Interviewer: The target is a type II toxin-antitoxin system death-on-curing family toxin from an unclassified Paenibacillus.

Target sequence: MYIQVTLEQIIMFHDFTLEQDGGLSGIKDYGHLEAIWDKPFHHYFGEELYPGLAYKAAIYLESIAQAHAFNDANKRTAVLVMLAFLSMNGRPLRCSEKELFDITIALVTRQIDIGIATNWIALNI

Starting binder: EISDEELEESKEDFYKWFKKLAGMSLEDAIEAKKEAKEEEDEEEEEEDEELEEAIDEAYKKYKRKKAEAIALFDQFFDEAKKQNQ

Modelled complex:
């Protein structure tokens, strides 16, 4: 059983990164996060849609990074949530900062798919 | 199950990432504003002081929020430790 990142924690990351992008904080619409925050733990017909730690990590990265407007705050939020998820489950990601941001950009611009991202994460935890 | 030692290592590793990712763009933005101001508005010190005070206040707020985020993560890691017991 994997430890889930809560909506409150994701919102805290989003608020933190959003303030950096706008200088003084403007609260953005959290409806997107409310719709997707538990996506890595969704089931379909009684089975997990995204079984495995690396798969769930990739779903956190993808779903949050695809939030409204692909700005640096959304990508940083997605990366931090994924890293927190892996670290809370005892499998911290071992990679350089550049590698992590390159894979994130490639995923959100659809240069790679979720399967490639999942495999990369699996090889680096 | 994760040992308490493994969880502590993971927590420290995450905090290193958090400090890098959470602090980098704000500090870069402050430095970029200082450089641009020095190139364009060198002759208006009084207005520059008000801008510098606003930047300093934003940086203090950012540091406070970063500390609050870390405290919230301490709770999250504490719950993980309970799961291992």
């Amino acid at each position: 059983m994997y430890i889930q990142v809560t909506l409150e924690q994701i919102i805290m990351f989003h608020d933190f990164t959003l303030e950096q992008d706008g200088g003084l904080s403007g609260i953005k619409d959290y409806g997107h996060l409310e719709a997707i925050w538990d996506k890595p733990f969704h089931h379909y017909f009684g089975e997990e849609l995204y079984p495995g730690l690396a798969y769930k990590a990739a779903i956190y990265l993808e779903s949050i990074a695809q939030a409204h407007a692909f700005n640096d705050a959304n990508k940083r939020t997605a990366v931090l949530v994924m890293l927190a998820f892996l670290s809370m489950n005892g499998r911290p990601l071992r990679c350089s900062e550049k590698e992590l941001f390159d894979i994130t950009i490639a995923l959100v611009t659809r240069q790679i798919d979720i399967g490639i991202a999942t495999n990369w994460i699996a090889l680096n935890i | 199950e994760i040992s308490d030692e493994e969880l502590e290592e993971s927590k420290e590793d995450f905090y290193k990432w958090f400090k890098k990712l959470a602090g980098m763009s704000l500090e870069d933005a402050i430095e970029a504003k200082k450089e641009a101001k020095e190139e364009e508005d060198e002759e208006e010190e009084e207005e520059d002081e008000e801008l510098e005070e606003a930047i300093d206040e934003a940086y203090k707020k950012y540091k406070r929020k970063k500390a609050e985020a870390i405290a919230l993560f301490d709770q999250f890691f504490d719950e993980a430790k309970k799961q291992n017991q």

Designer: All structures and binding effects here are computed predictions, with no experimental measurement behind them.

Interviewer: What does W17Q+A67K+Q83L do to the starting binder?

Designer: It ranks worse, so the start remains the running best. Binder W17 originally lies against target L83, C95, E97 and L100, and binder Q83 against target I3, while A67 has no consistent partner. The mutant cannot be placed reliably, so contacts don't reveal which mutation is responsible.

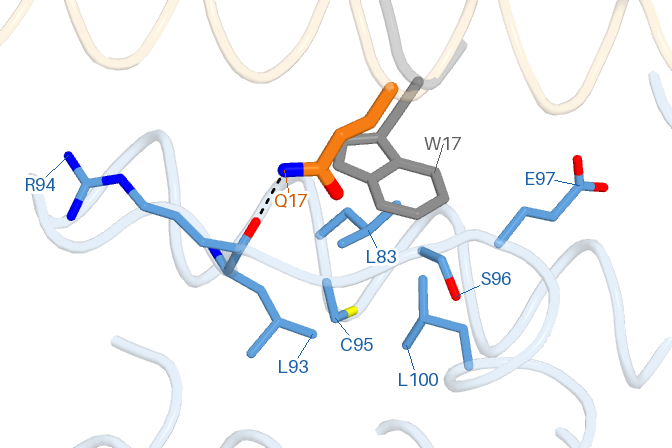
Binder W17Q near target L83, C95, E97 and L100, with the old side chain gray, the new one orange and target residues blue. Only one of the repeated predictions is pictured each time, with dashes for its possible hydrogen bonds; the description keeps to bonds found in a majority of the models.

Interviewer: How about Y62M+L72T+F73Y, in the binder's second helix?

Designer: Predicted affinity is lower. At the start, Y62 meets target F16 and Q20, L72 meets target Q9 and M12, and F73 meets target M12, F13 and A84. Added hydroxyl groups may suit this largely nonpolar patch poorly, but the new binding arrangement is too uncertain to tell.

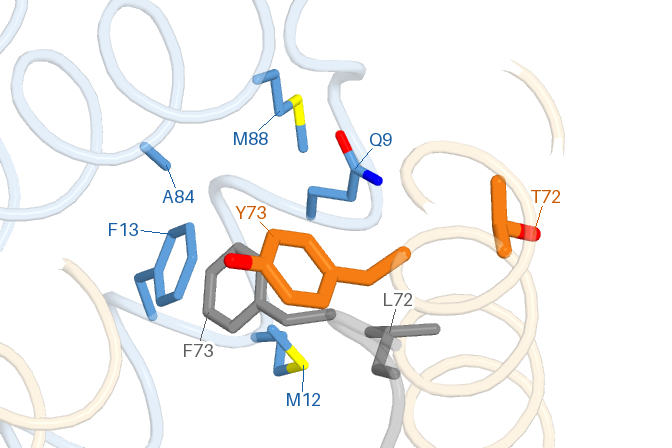
Binder F73Y and L72T beside target Q9, M12, F13 and A84.

Interviewer: And S25W, in the first helix?

Designer: It is expected to enhance affinity greatly and becomes the running best. Serine only grazes target R76, whereas tryptophan rests against target R76, L80 and F101. The broad ring probably covers nonpolar surface that serine cannot reach. Binder D28 also gains a salt bridge to target R76, and binder W17 a hydrogen bond to the backbone of target L93.

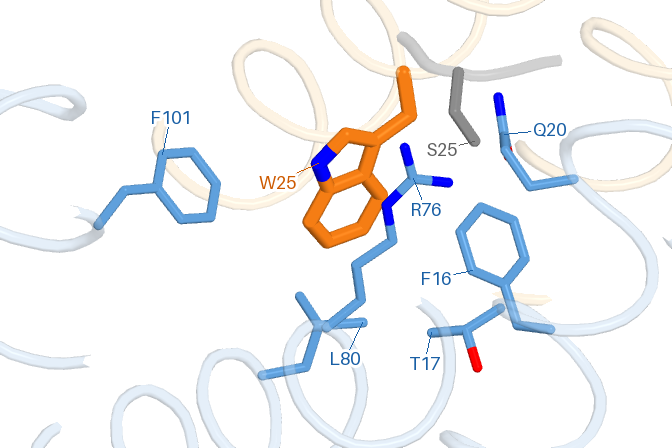
Binder S25W with target R76, L80 and F101.

Interviewer: With W25 kept, what comes of S10N+A22W+K61R?

Designer: That design ranks far worse. Binder N10 hydrogen-bonds to target S87, as serine does. W22 stays against target F16 but lacks alanine's backbone hydrogen bond with target Q20, and R61 loses lysine's hold on target E19. Those losses may matter, though the three mutations aren't separated here.

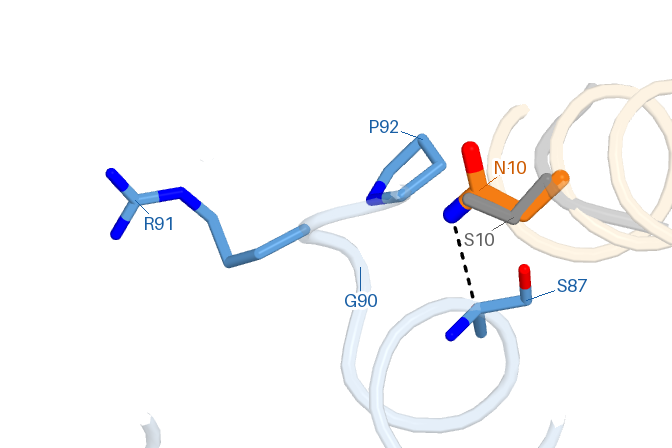
Binder S10N beside target S87, G90 and P92.

Interviewer: What about F14V+W17V+Q83Y?

Designer: It is expected to hurt badly, and no dependable complex emerges. In the running best, binder F14 nestles among target F13, L83, A84 and S87, W17 covers the neighboring patch, and Q83 just brushes target I3. Valines are smaller and less favorable in helices, so both packing and the first helix could suffer.

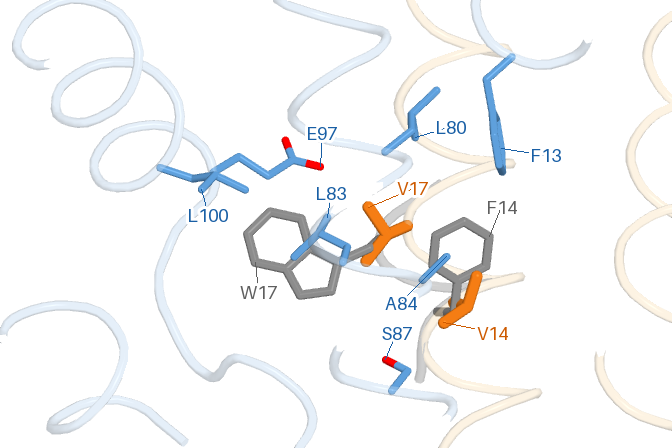
Binder W17V and F14V with target F13, L83, A84, E97 and L100.

Interviewer: How does W17I+A22N+A69L fare?

Designer: It is far inferior by the score. Isoleucine's side chain cannot make the hydrogen bond that binder W17 offers the backbone of target L93. Both binder alanines lie near target F16, where larger residues might alter the fit. Without a trustworthy placement, these remain guesses.

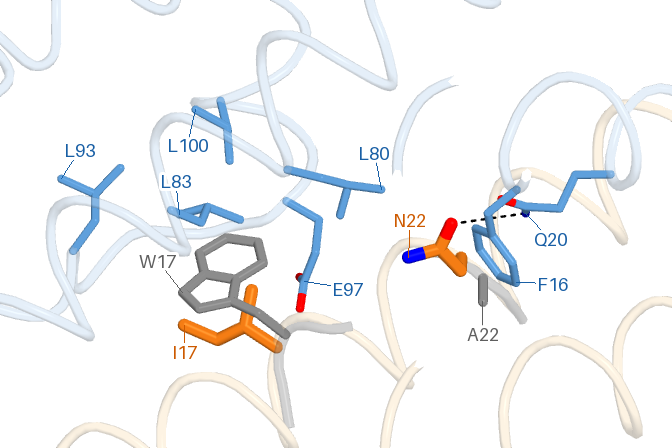
Binder W17I and A22N near target F16, Q20, L83 and L93.

Interviewer: And D13F+K65L+F76M?

Designer: Predicted affinity is higher, making this the running best. Binder F13 gives up aspartate's salt bridge to target R94 and lies against target P92 and R94. L65 likewise trades a salt bridge to target E19 for packing along target F16, E19 and Q20. M76 keeps target Q9 and F13 while shifting from M12 to M88. Nonpolar packing seems to repay the lost charge pairs, but the credit belongs to the set.

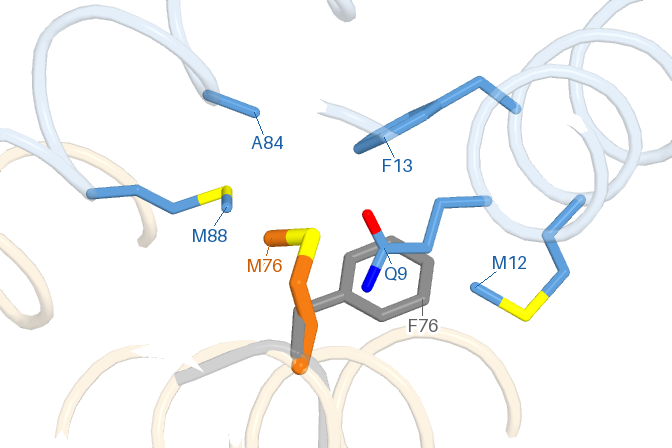
Binder F76M among target Q9, M12, F13 and M88.

Interviewer: Carrying those forward, what does S10N+W25S do?

Designer: It is expected to reduce affinity sharply. Binder N10 still hydrogen-bonds to target S87, but S25 abandons tryptophan's contacts with target R76 and L80. The bond from binder W17 to target L93 goes too. Given the earlier gain from W25, its removal is the likely main cause.

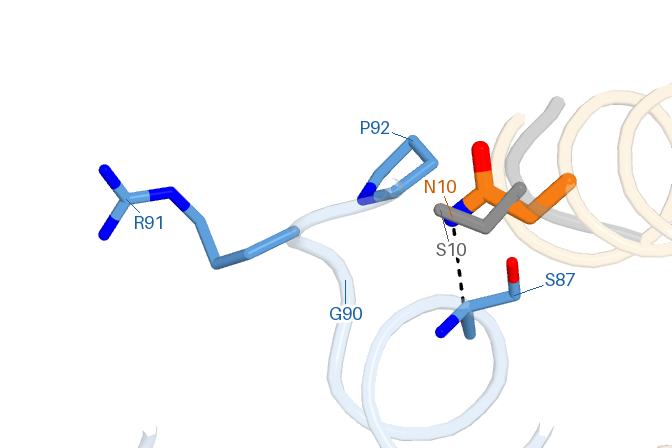
Binder S10N with target S87, G90, R91 and P92.

Interviewer: What happens with F14L alone?

Designer: The design ranks far worse. Leucine retains target L83 and A84 but misses target F13 and S87, which phenylalanine reaches. Being hydrophobic is apparently not enough here: the ring's size and flat shape probably fill the site better.

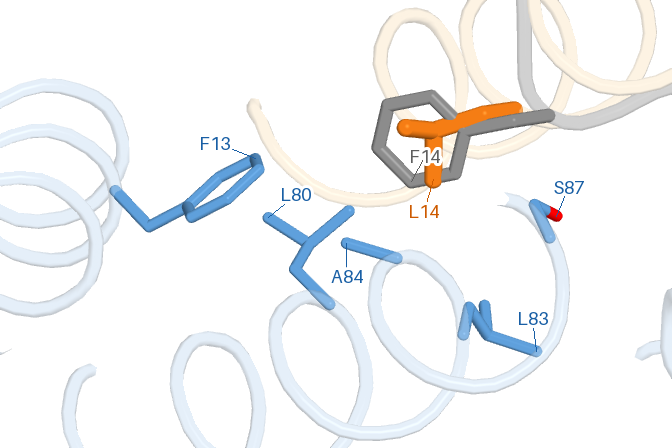
Binder F14L among target F13, L83, A84 and S87.

Interviewer: How about S10G+W25S+L65R?

Designer: Predicted affinity is much lower. Glycine keeps the backbone hydrogen bond with target S87 but loses serine's packing, and may loosen the helix. S25 again makes no lasting contact, and binder D28 loses its salt bridge to target R76. R65 holds target F16 and Q20 but leaves E19. The missing tryptophan is again a plausible cause.

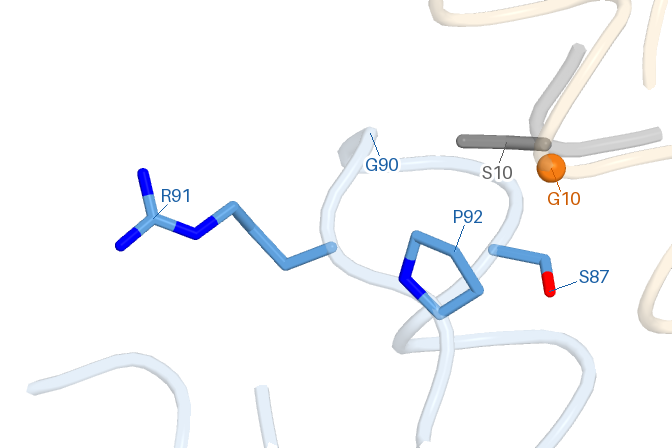
Binder S10G beside target S87, G90 and P92.

Interviewer: And F14D?

Designer: It is far inferior by the score, with no reliable bound arrangement. Aspartate would put a short, charged side chain where phenylalanine covers target L83 and A84. Burying a charge on that nonpolar surface is probably costly, on top of losing the ring.

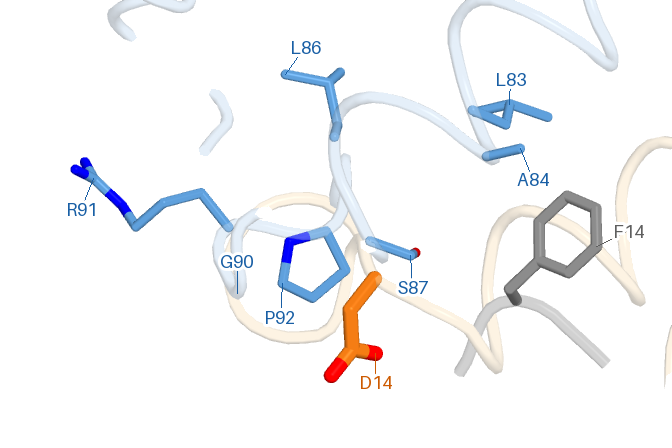
Binder F14D laid onto the earlier design's pose, near target L83, A84 and S87.

Interviewer: What does L21Y+E79K give?

Designer: It is expected to hurt considerably. Binder L21 lightly touches target V79, L80, L83 and L100, while tyrosine settles against V79 and L80. Binder position 79 has no regular partner either way, and binder M24 loses target E97. Tyrosine might crowd its neighbors, but the contacts don't explain so large a drop.

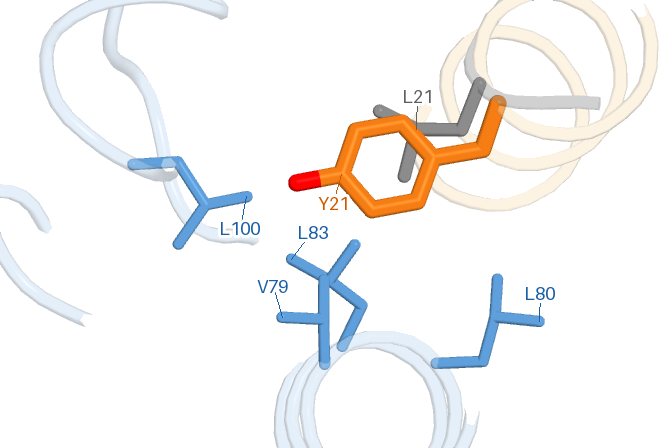
Binder L21Y with target V79, L80, L83 and L100.

Interviewer: How does the binder respond to F13L+M76Y?

Designer: It ranks worse. L13 keeps target P92 but no longer reaches R94. Y76 keeps target Q9 and exchanges target F13 and M88 for M12. Either the shorter reach of leucine or the stiffer, more polar tyrosine could be responsible.

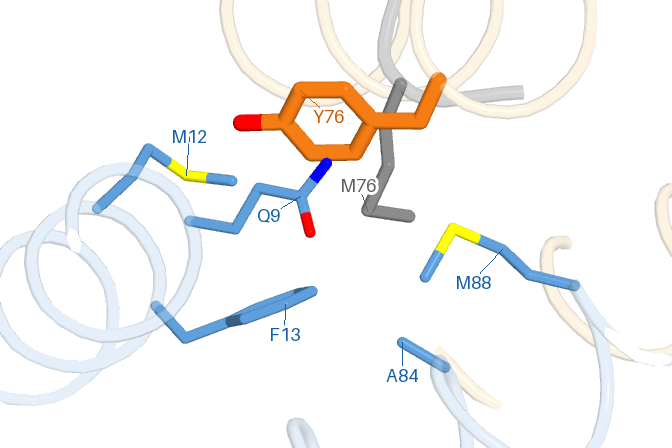
Binder M76Y among target Q9, M12, F13 and M88.

Interviewer: What about W17Q+A22W?

Designer: The pair is expected to help and gives the new running best. Glutamine sheds target C95, E97 and L100 but preserves the contact with L83 and the hydrogen bond to the L93 backbone. W22 lies across target F16 and Q20. Nearby, binder L21 gains target E97 and binder W25 regains target F101, so the helix may settle differently. Each mutation also appears in an earlier losing design, which suggests that the accompanying residues matter.

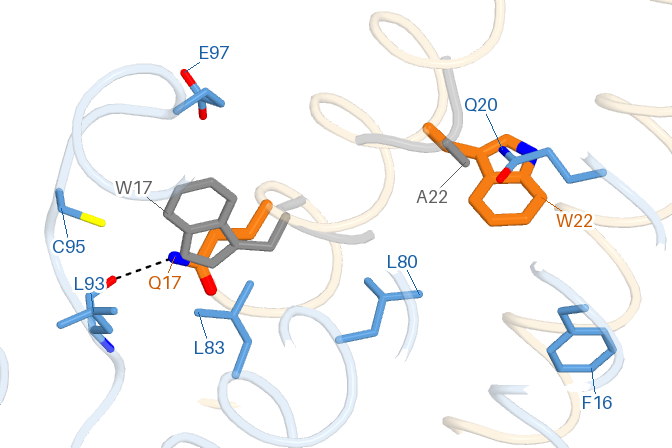
Binder W17Q and A22W with target F16, Q20, L83 and L93.

Interviewer: With that pair in place, what does L72F do?

Designer: Predicted affinity is about the same, so leucine stays. It already touches target M12 and F16, and phenylalanine adds target Q9 and F13. The contacts don't explain why that wider reach brings no gain.

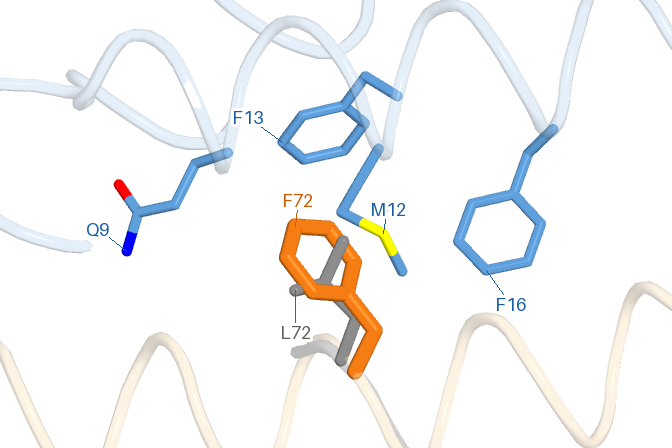
Binder L72F beside target Q9, M12, F13 and F16.

Interviewer: And K61R alone?

Designer: It ranks about level, and the running best keeps lysine. Both hydrogen-bond to the backbone of target E19. Arginine also bonds to the backbone of target Q20 and reaches target D21 and G22. Losses elsewhere, including the salt bridge from binder D28 to target R76, may offset that.

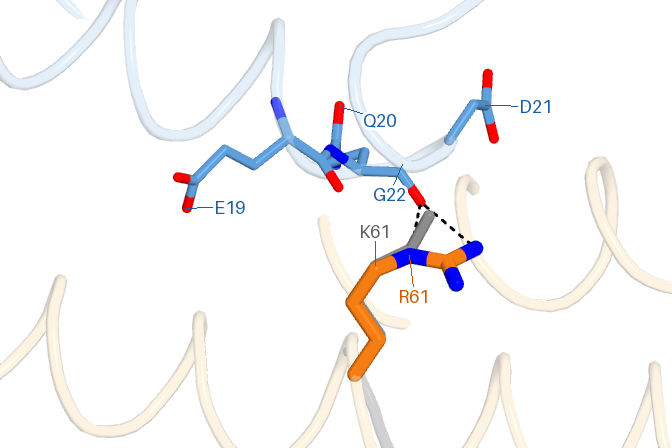
Binder K61R near target E19, Q20, D21 and G22.

Interviewer: Which design is best overall?

Designer: The one carrying D13F+W17Q+A22W+S25W+K65L+F76M. It ranks far better than the start, and its interface is predicted with confidence.

Final binder: EISDEELEESKEFFYKQFKKLWGMWLEDAIEAKKEAKEEEDEEEEEEDEELEEAIDEAYKKYKRLKAEAIALFDQMFDEAKKQNQ

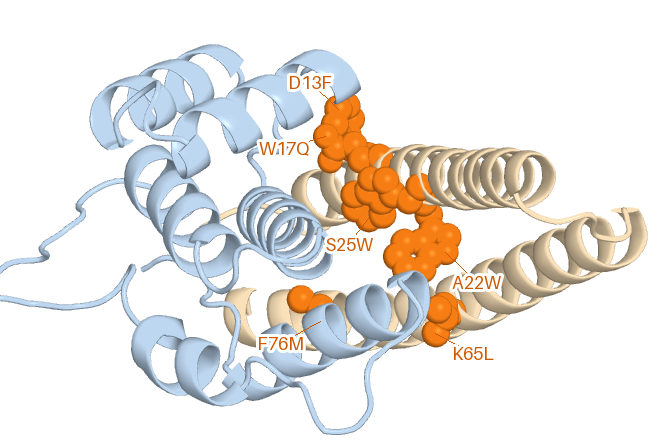
The whole final complex, with the target pale blue, the binder pale orange and side chains that differ from the start as orange spheres.

Interviewer: What does this target want from a binder?

Designer: The predictions most clearly favor large aromatic side chains at two positions in the binder's first helix: F14 against target L83, A84 and S87, and W25 against target R76, L80 and F101. Single mutations support both.

Other preferences come as sets. Binder Q17, hydrogen-bonding to the target L93 backbone, is favored together with W22 over target F16 and Q20. So is the nonpolar trio of binder F13 by target P92 and R94, L65 by target E19 and Q20, and M76 by target F13 and M88. Larger residues at binder positions 61 and 72 widen contact without a predicted benefit.

The predictions argue against a smaller or charged residue at binder position 14, and against returning to serine at 25. They also disfavor designs that replace binder S10, put valine or isoleucine at 17, or put tyrosine at 21, 73 or 76, although those mutations appear only in combinations and their individual effects are uncertain.